# Side-chain replacements in a nanobody designed against TusC

The target is the sulfurtransferase complex subunit TusC from Cellvibrionaceae.

Target sequence: MNPKKIMVINTHAPYGKATARESLDAVLAASAYDQDLSLLFLGDAVFQLLQQQDTAALEAKSLSTALPVLPLYDVTAIYAQQSALDARGLTRADLVLDVECLENHQITALMDSQDILLSF

Starting nanobody (numbered sequentially, not by an antibody scheme): QVQLAESGGGLVQAGGSLRLSCAASGRTFNFDLMGWFRQAPGKERDFVAGIRRDNGKTYYADSVKGRFTITRDNYKNTLYLQMDSLKPEDTAVYYCKGVSFSSSTKRYPSVWGQGTLVTVSS

Predicted starting complex, target first:
Amino acid sequence: MNPKKIMVINTHAPYGKATARESLDAVLAASAYDQDLSLLFLGDAVFQLLQQQDTAALEAKSLSTALPVLPLYDVTAIYAQQSALDARGLTRADLVLDVECLENHQITALMDSQDILLSF
Amino acid sequence: QVQLAESGGGLVQAGGSLRLSCAASGRTFNFDLMGWFRQAPGKERDFVAGIRRDNGKTYYADSVKGRFTITRDNYKNTLYLQMDSLKPEDTAVYYCKGVSFSSSTKRYPSVWGQGTLVTVSS
């Protein structure tokens, strides 16, 4: 039996919004059902991946703790938009985990291959 | 095939300590990320701690940070969880898990242990 291909798409920065936490909760809930799960960070959402955030006002504590251990939840297909990183002056050394950085055409192809897209 | 076996669980008084072990057996294993989860009766399984093989970086749930210490012995292929200042809320079945990264796929093999019960009495 083939699992569904589900992509969780993050589009917002972690600051001042619960949207990143809702996305993480959805990922963790979906991971319990052995689905083919992917995570994509677009635009300002790449800030959710930052290694050394000194922002006590964010709910990033659970986000920054959970992202590096997502492979323990069997969540391993994690992607970031390369152009979003470039536009913000970020490199892979800035990120809390080893993500695959994709060009926009690769993102389009990847999204087209999914059965379900969940945007946050 | 690789199997994981937890040991070291038991009954302990609040404020006490236990050390859990997780030994890998079978063919040579090469887990890139290992960790501990726990499941209390009637609750969902919660992350406790994790450790990376390549750089030794550790990760802890907020509820155990400062009290629990995860370590790994690569020569013995054994994962440890030192649990200090135990509380009744730490009562759970503790599971270890290992994940092997693959450079050619995004579907990483993973293995669970069978679990070991920790009971902390007041």

Every structure and effect on binding described here is computed rather than measured.

## Round 1

With the starting nanobody as the baseline, what do Leu33→Gly, Gly35→Arg and Tyr108→Trp do?

Prediction: The variant scores far below the baseline. It has no reliable placement on the target, so its new contacts are unknown. In the baseline, CDR1's Leu33 rests against target Val69, Pro71 and Leu72, Gly35 grazes Leu72, and CDR3's Tyr108 lies on Thr76. Glycine removes a hydrophobic contact, while arginine and tryptophan may crowd the interface.

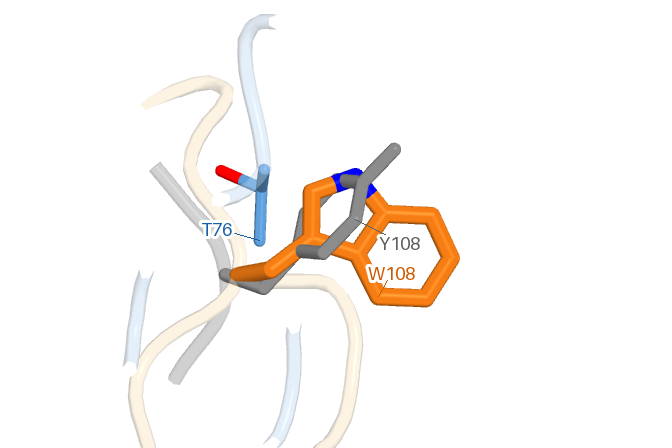
Tyr108→Trp near target Thr76, overlaid on the baseline pose, with the old side chain gray, the new one orange and target residues blue. In every panel, a dashed line is a polar contact in that particular model; the text counts only contacts that most of the models share.

## Round 2

How does the nanobody respond to Phe29→Ser in CDR1 and Arg52→Asn in CDR2?

Prediction: It ranks about level, and the baseline stays. Neither position holds a steady target contact before or after, which probably explains why losing an aromatic ring and a positive charge matters so little.

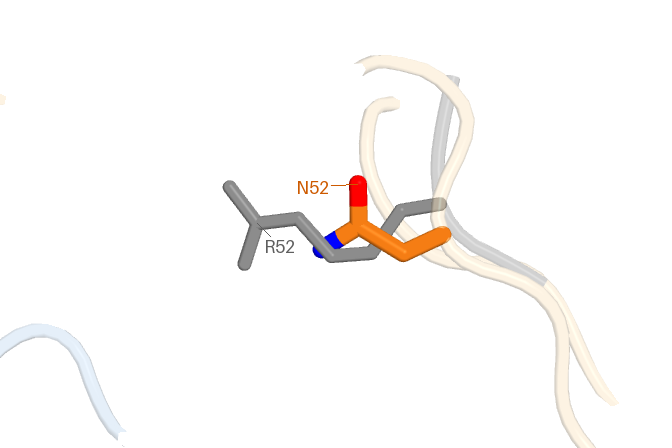
Arg52→Asn, with no target residue near enough to draw.

## Round 3

What follows from Leu33→Asn together with Arg107→His in CDR3?

Prediction: The pair is far inferior by the score and is discarded. No dependable pose emerges. Asparagine is close to leucine in size, but its polar amide seems a poor partner for target Val69, Pro71 and Leu72. Arg107 only brushes target Thr76 in the baseline, so suspicion falls more on position 33.

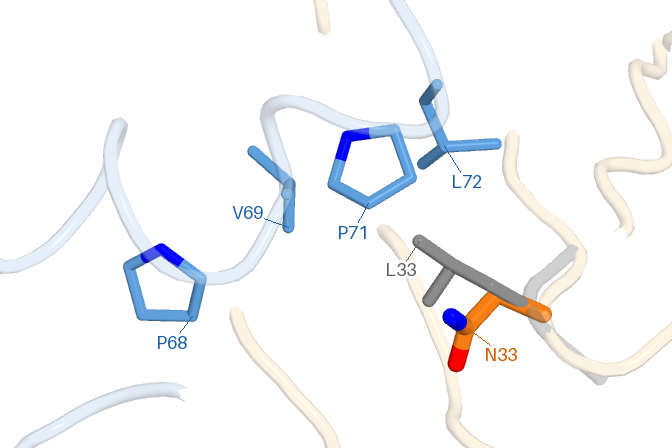
Leu33→Asn on the baseline pose, with target Pro68, Val69, Pro71 and Leu72.

## Round 4

How do Tyr59→Glu in CDR2 and Lys106→Val and Ser110→Gly in CDR3 fare?

Prediction: They rank far worse than the baseline, which stands. The binding position becomes uncertain. Glutamate puts a charge where Tyr59 covers the nonpolar target residues Pro68 and Val69. Valine cannot keep Lys106's salt bridge to target Glu100, though the backbone hydrogen bond to Thr76 could survive. Glycine lacks the hydroxyl that Ser110 offers target Asp74. Any of these could contribute.

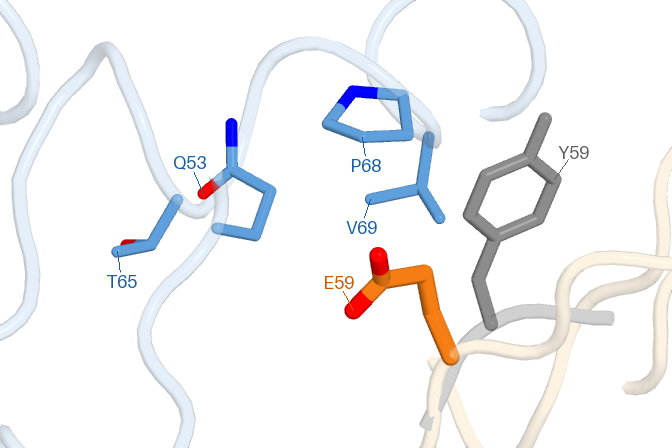
Tyr59→Glu with target Gln53, Thr65, Pro68 and Val69.

## Round 5

What is the effect of Gly35→Glu with Phe101→Tyr in CDR3?

Prediction: This combination scores far below the baseline and is dropped. It cannot be placed with confidence. Tyrosine retains the ring that Phe101 sets against target Pro71, making it the milder change. Glutamate adds bulk and charge beside target Leu72, plausibly the greater problem.

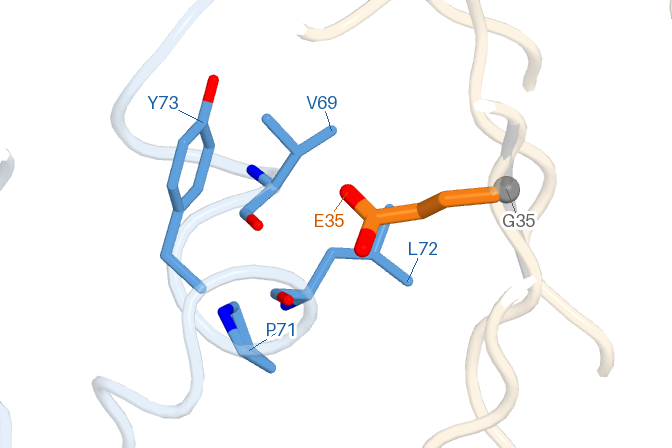
Gly35→Glu on the baseline pose, with target Val69, Pro71, Leu72 and Tyr73.

## Round 6

Where do Tyr59→Met and Tyr108→Ser leave the design?

Prediction: It ranks worse, so the baseline holds. The modelled pose is unreliable. Methionine is hydrophobic but lacks the flat face Tyr59 presents to target Pro68 and Val69, and serine offers target Thr76 much less surface than Tyr108 does. Losing either ring may weaken the packing.

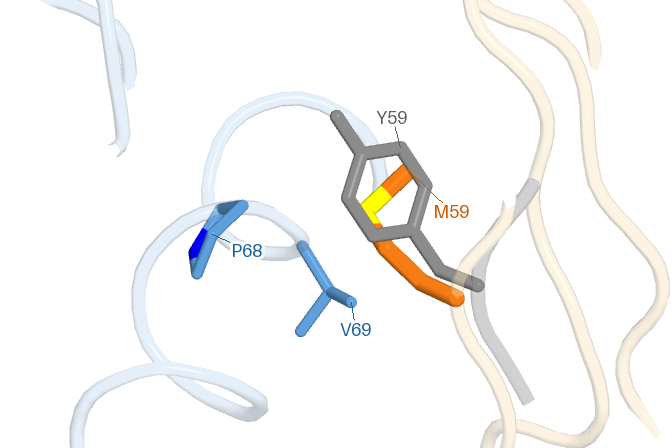
Tyr59→Met beside target Pro68 and Val69.

## Round 7

What happens with Met34→Leu, Gly35→Ser and Ser110→Asn?

Prediction: By the score, the result is far inferior, and the baseline is kept. No trustworthy pose is found. Binder Met34 and Gly35 both skim target Leu72, and Ser110 hydrogen-bonds to target Asp74. The replacements are chemically modest, and asparagine can also donate a hydrogen bond, so the contacts do not explain so large a drop.

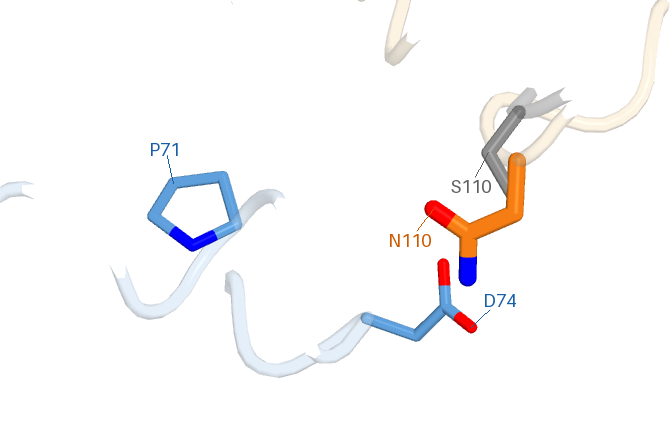
Ser110→Asn on the baseline pose, near target Pro71 and Asp74.

## Round 8

How does the combination of Leu33→Arg, Gly50→Leu and Tyr59→Met compare?

Prediction: It ranks far worse and is set aside. Its placement is in doubt. Arginine brings a charge to Leu33's hydrophobic contact with target Val69, Pro71 and Leu72, and methionine again removes the ring over Pro68 and Val69. CDR2's Gly50 hardly reaches target Leu72, but any benefit from leucine there would be hidden by the other changes.

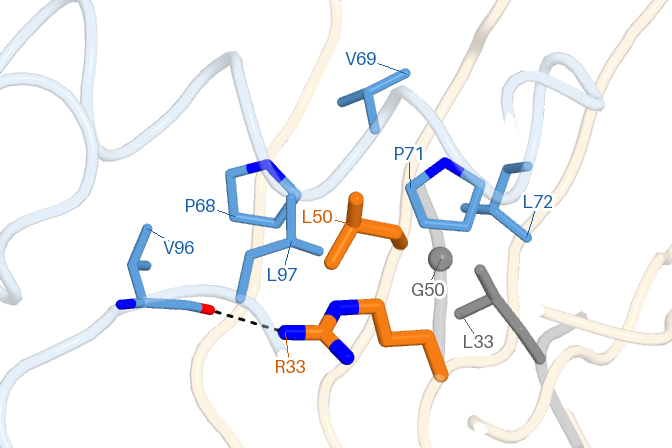
Leu33→Arg and Gly50→Leu with target Pro68, Val69, Pro71, Leu72, Val96 and Leu97.

## Round 9

What comes of Gly50→Phe in CDR2 and Ser103→Glu in CDR3?

Prediction: The variant scores far above the baseline and takes its place. Where glycine only grazed target Leu72, Phe50 packs against Pro68, Val69 and Leu72, a good match of ring and nonpolar surface. Ser103 had no steady partner, whereas Glu103 forms a salt bridge with target Arg92, albeit near the like-charged Asp98. Either replacement could drive the gain.

The pose also shifts. Binder Tyr59 leaves target Pro68 and Val69, and Phe101 leaves Pro71. Binder Leu33 gains Pro68, Arg52 hydrogen-bonds to the backbone of target Val96, and Asp32 comes close to the negative charge of target Asp98.

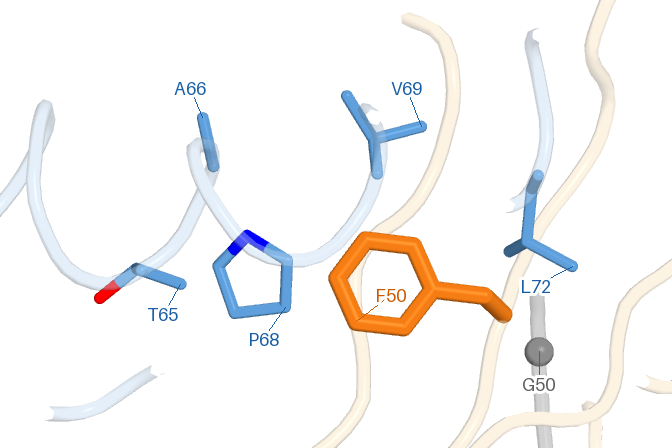
Gly50→Phe with target Thr65, Ala66, Pro68, Val69 and Leu72.

## Round 10

On this baseline, what do Leu33→Phe, Thr58→Asp and Val99→Phe do?

Prediction: They prove far inferior by the score and are not kept. The variant has no reliable pose. Binder Leu33 and CDR3's Val99 both press on target Pro71 and Leu72, with Leu33 also reaching Pro68, so two larger rings may overfill that space. CDR2's Thr58 makes only glancing contact with target Thr65, and aspartate's effect there is unclear.

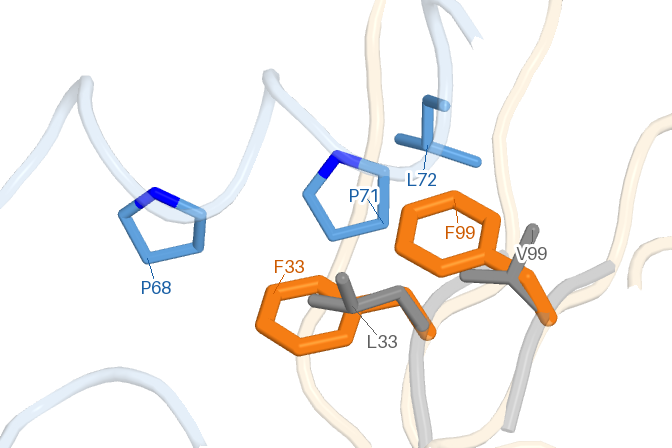
Leu33→Phe and Val99→Phe on the baseline pose, with target Pro68, Pro71 and Leu72.

## Round 11

How do Tyr108→Met and Ser110→Lys rank?

Prediction: They rank far worse, leaving the baseline in place. The complex is no longer confidently modelled. In the shifted baseline pose, Tyr108 packs against target Pro71, Thr76 and Asp98 and hydrogen-bonds to the Asp98 backbone. Methionine has neither the ring nor the hydroxyl for that role. Ser110 now just brushes target Asp74, and any attraction lysine adds there evidently fails to compensate.

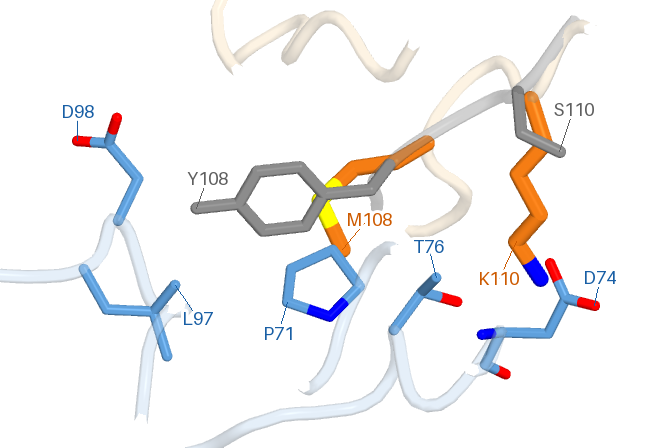
Tyr108→Met and Ser110→Lys on the baseline pose, with target Pro71, Asp74, Thr76, Leu97 and Asp98.

## Round 12

What is the result of Arg52→Gln with Phe101→Tyr?

Prediction: The score is essentially unchanged, and so the baseline remains. Binder position 52 exchanges its hydrogen bond to the target Val96 backbone for packing on Pro68. Tyr101 lies against target Asp98 just as phenylalanine does, while binder Leu33 loses Pro71. The gains and losses appear to balance.

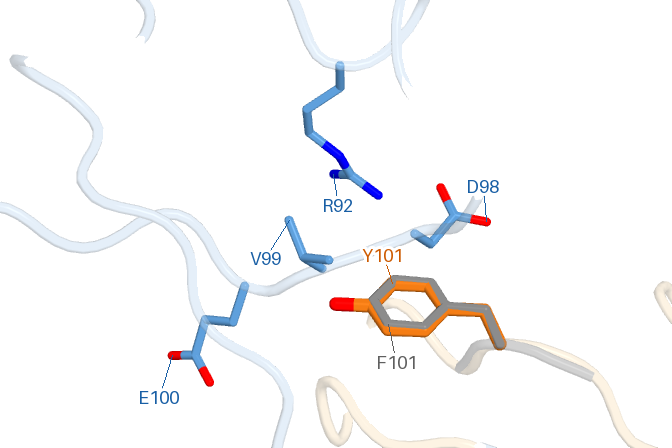
Phe101→Tyr with target Arg92, Asp98, Val99 and Glu100.

## Round 13

What about Arg52→Gln and Asp54→Gly in CDR2, together with Phe101→Trp?

Prediction: This design is superior by the score and becomes the baseline. Gln52 again trades the target Val96 hydrogen bond for Pro68 packing, and position 54 has no steady contact either way. Trp101 keeps target Asp98 and extends to target Val99. Since Gln52 also appears in the level result of round 12, the larger ring is a plausible cause, although Gly54 could help by altering its loop.

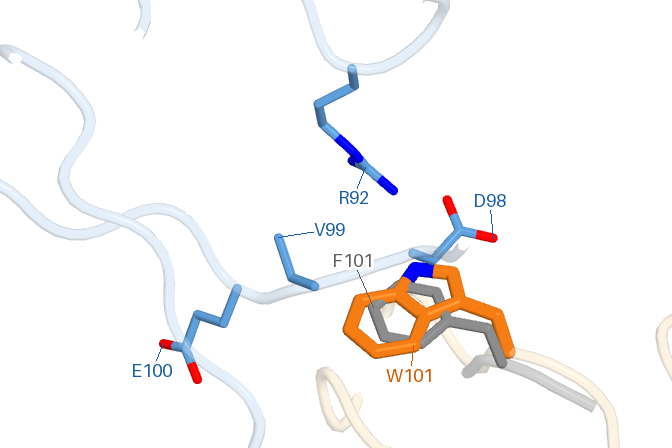
Phe101→Trp with target Arg92, Asp98, Val99 and Glu100.

## Round 14

How does the design respond to Asp32→Val in CDR1 and Arg53→Trp and Lys57→Met in CDR2?

Prediction: It ranks better, and all three replacements enter the baseline. None of the new side chains holds a steady target contact. Arg53 had none either, while Lys57 only grazed target Gln52. The binder's own Gln52 loses its packing on target Pro68. Removing Asp32 may relieve repulsion from target Asp98, but no new contact accounts for the gain.

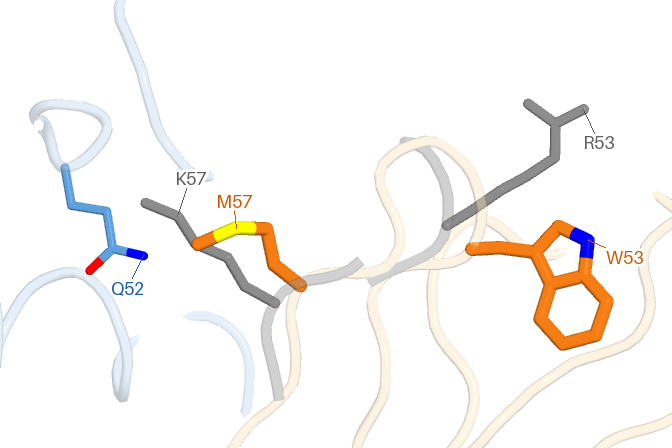
Lys57→Met and Arg53→Trp with target Gln52.

## Round 15

What follows from Gly35→Ser, Phe50→Ile and Tyr108→Gly?

Prediction: The variant scores far below the baseline and is rejected. Its pose is uncertain. Isoleucine may not span target Pro68, Val69 and Leu72 as Phe50 does. Glycine removes the side chain that Tyr108 lays across target Pro71, Thr76 and Asp98, and serine adds a polar group beside Leu72. Their separate costs cannot be distinguished.

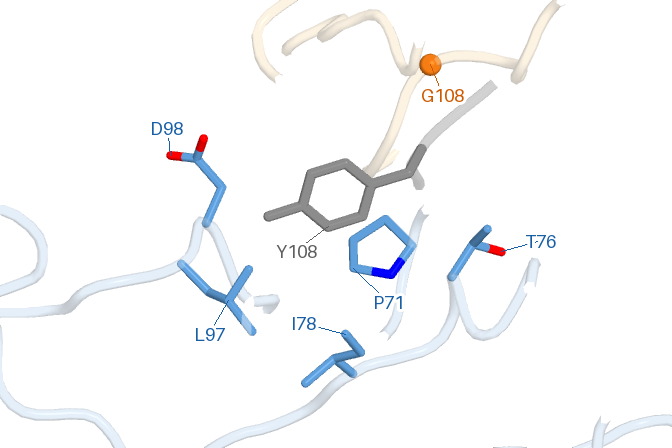
Tyr108→Gly on the baseline pose, with target Pro71, Thr76, Ile78, Leu97 and Asp98.

## Round 16

What do Tyr59→His and Arg107→Leu do?

Prediction: The pair ranks far worse, so the baseline carries on. Binder Tyr59 now lies against target Thr65 and Ala66, and the smaller histidine keeps only Ala66. Arg107 packs along target Thr76, Ala77 and Tyr79, hydrogen-bonds to Tyr79 and forms a salt bridge with Glu100. Leucine retains just the Thr76 and Ala77 packing. Losing arginine's long reach and charged tip is probably the larger cost.

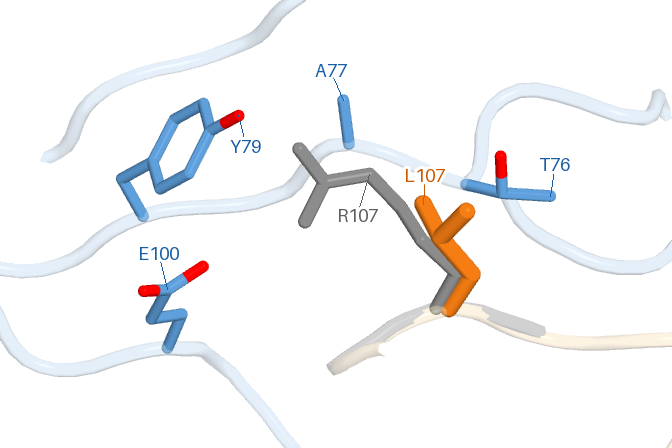
Arg107→Leu with target Thr76, Ala77, Tyr79 and Glu100.

## Round 17

How do Trp101→Asn, Tyr108→Ser and Ser110→Arg, all in CDR3, compare?

Prediction: They are far inferior by the score and are not adopted. No convincing pose results. Small polar side chains are unlikely to reproduce Trp101's coverage of target Asp98 and Val99, or Tyr108's of Pro71, Thr76 and Asp98. Arginine at 110 offers a charge opposite to nearby target Asp74, yet does not rescue the combination.

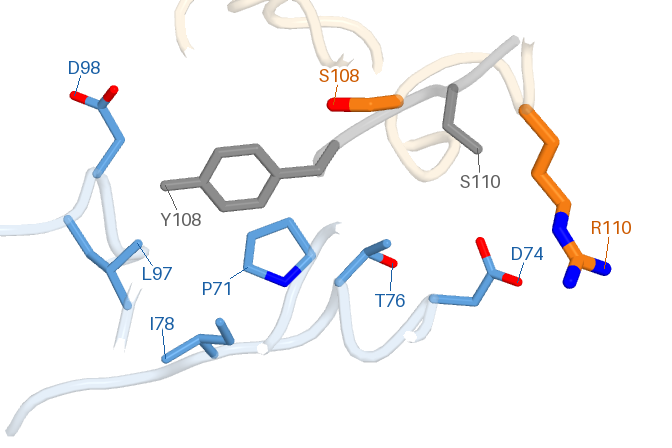
Tyr108→Ser and Ser110→Arg on the baseline pose, with target Pro71, Asp74, Thr76, Ile78, Leu97 and Asp98.

## The best design and what TusC favors

The best design comes from round 14 and carries Asp32→Val, Gly50→Phe, Arg52→Gln, Arg53→Trp, Asp54→Gly, Lys57→Met, Phe101→Trp and Ser103→Glu. It scores far above the start, with a confidently predicted interface.

Final sequence: QVQLAESGGGLVQAGGSLRLSCAASGRTFNFVLMGWFRQAPGKERDFVAFIQWGNGMTYYADSVKGRFTITRDNYKNTLYLQMDSLKPEDTAVYYCKGVSWSESTKRYPSVWGQGTLVTVSS

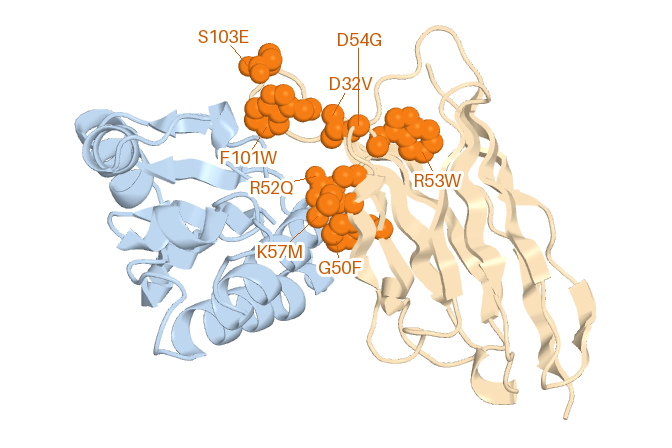
The final complex, with the target pale blue, the binder pale orange and the side chains that differ from the start as orange spheres.

The predictions favor close hydrophobic cover of the target's helical patch of Pro68, Val69, Pro71, Leu72 and Tyr73. The binder supplies it with aliphatic Leu33 and Val99, aromatic Phe50, and the framework's Phe37 and Phe47. Further rings extend the interface: Tyr59 on target Thr65 and Ala66, Trp101 on target Asp98 and Val99, and Tyr108 across target Pro71, Thr76 and Asp98.

Around this patch, the predictions favor complementary charges. Binder Lys97 pairs with target Asp74 and hydrogen-bonds to the Leu72 backbone, Glu103 pairs with target Arg92, and Arg107 reaches target Tyr79 and Glu100.

Because the replacements come in groups, the warnings for individual positions are inferences. The predictions argue against moving away from Leu33, adding a side chain at Gly35, enlarging Val99, shrinking the interface rings or removing Arg107's charge. They also suggest avoiding an acidic residue near target Asp98 unless, like Glu103, it has a positive partner.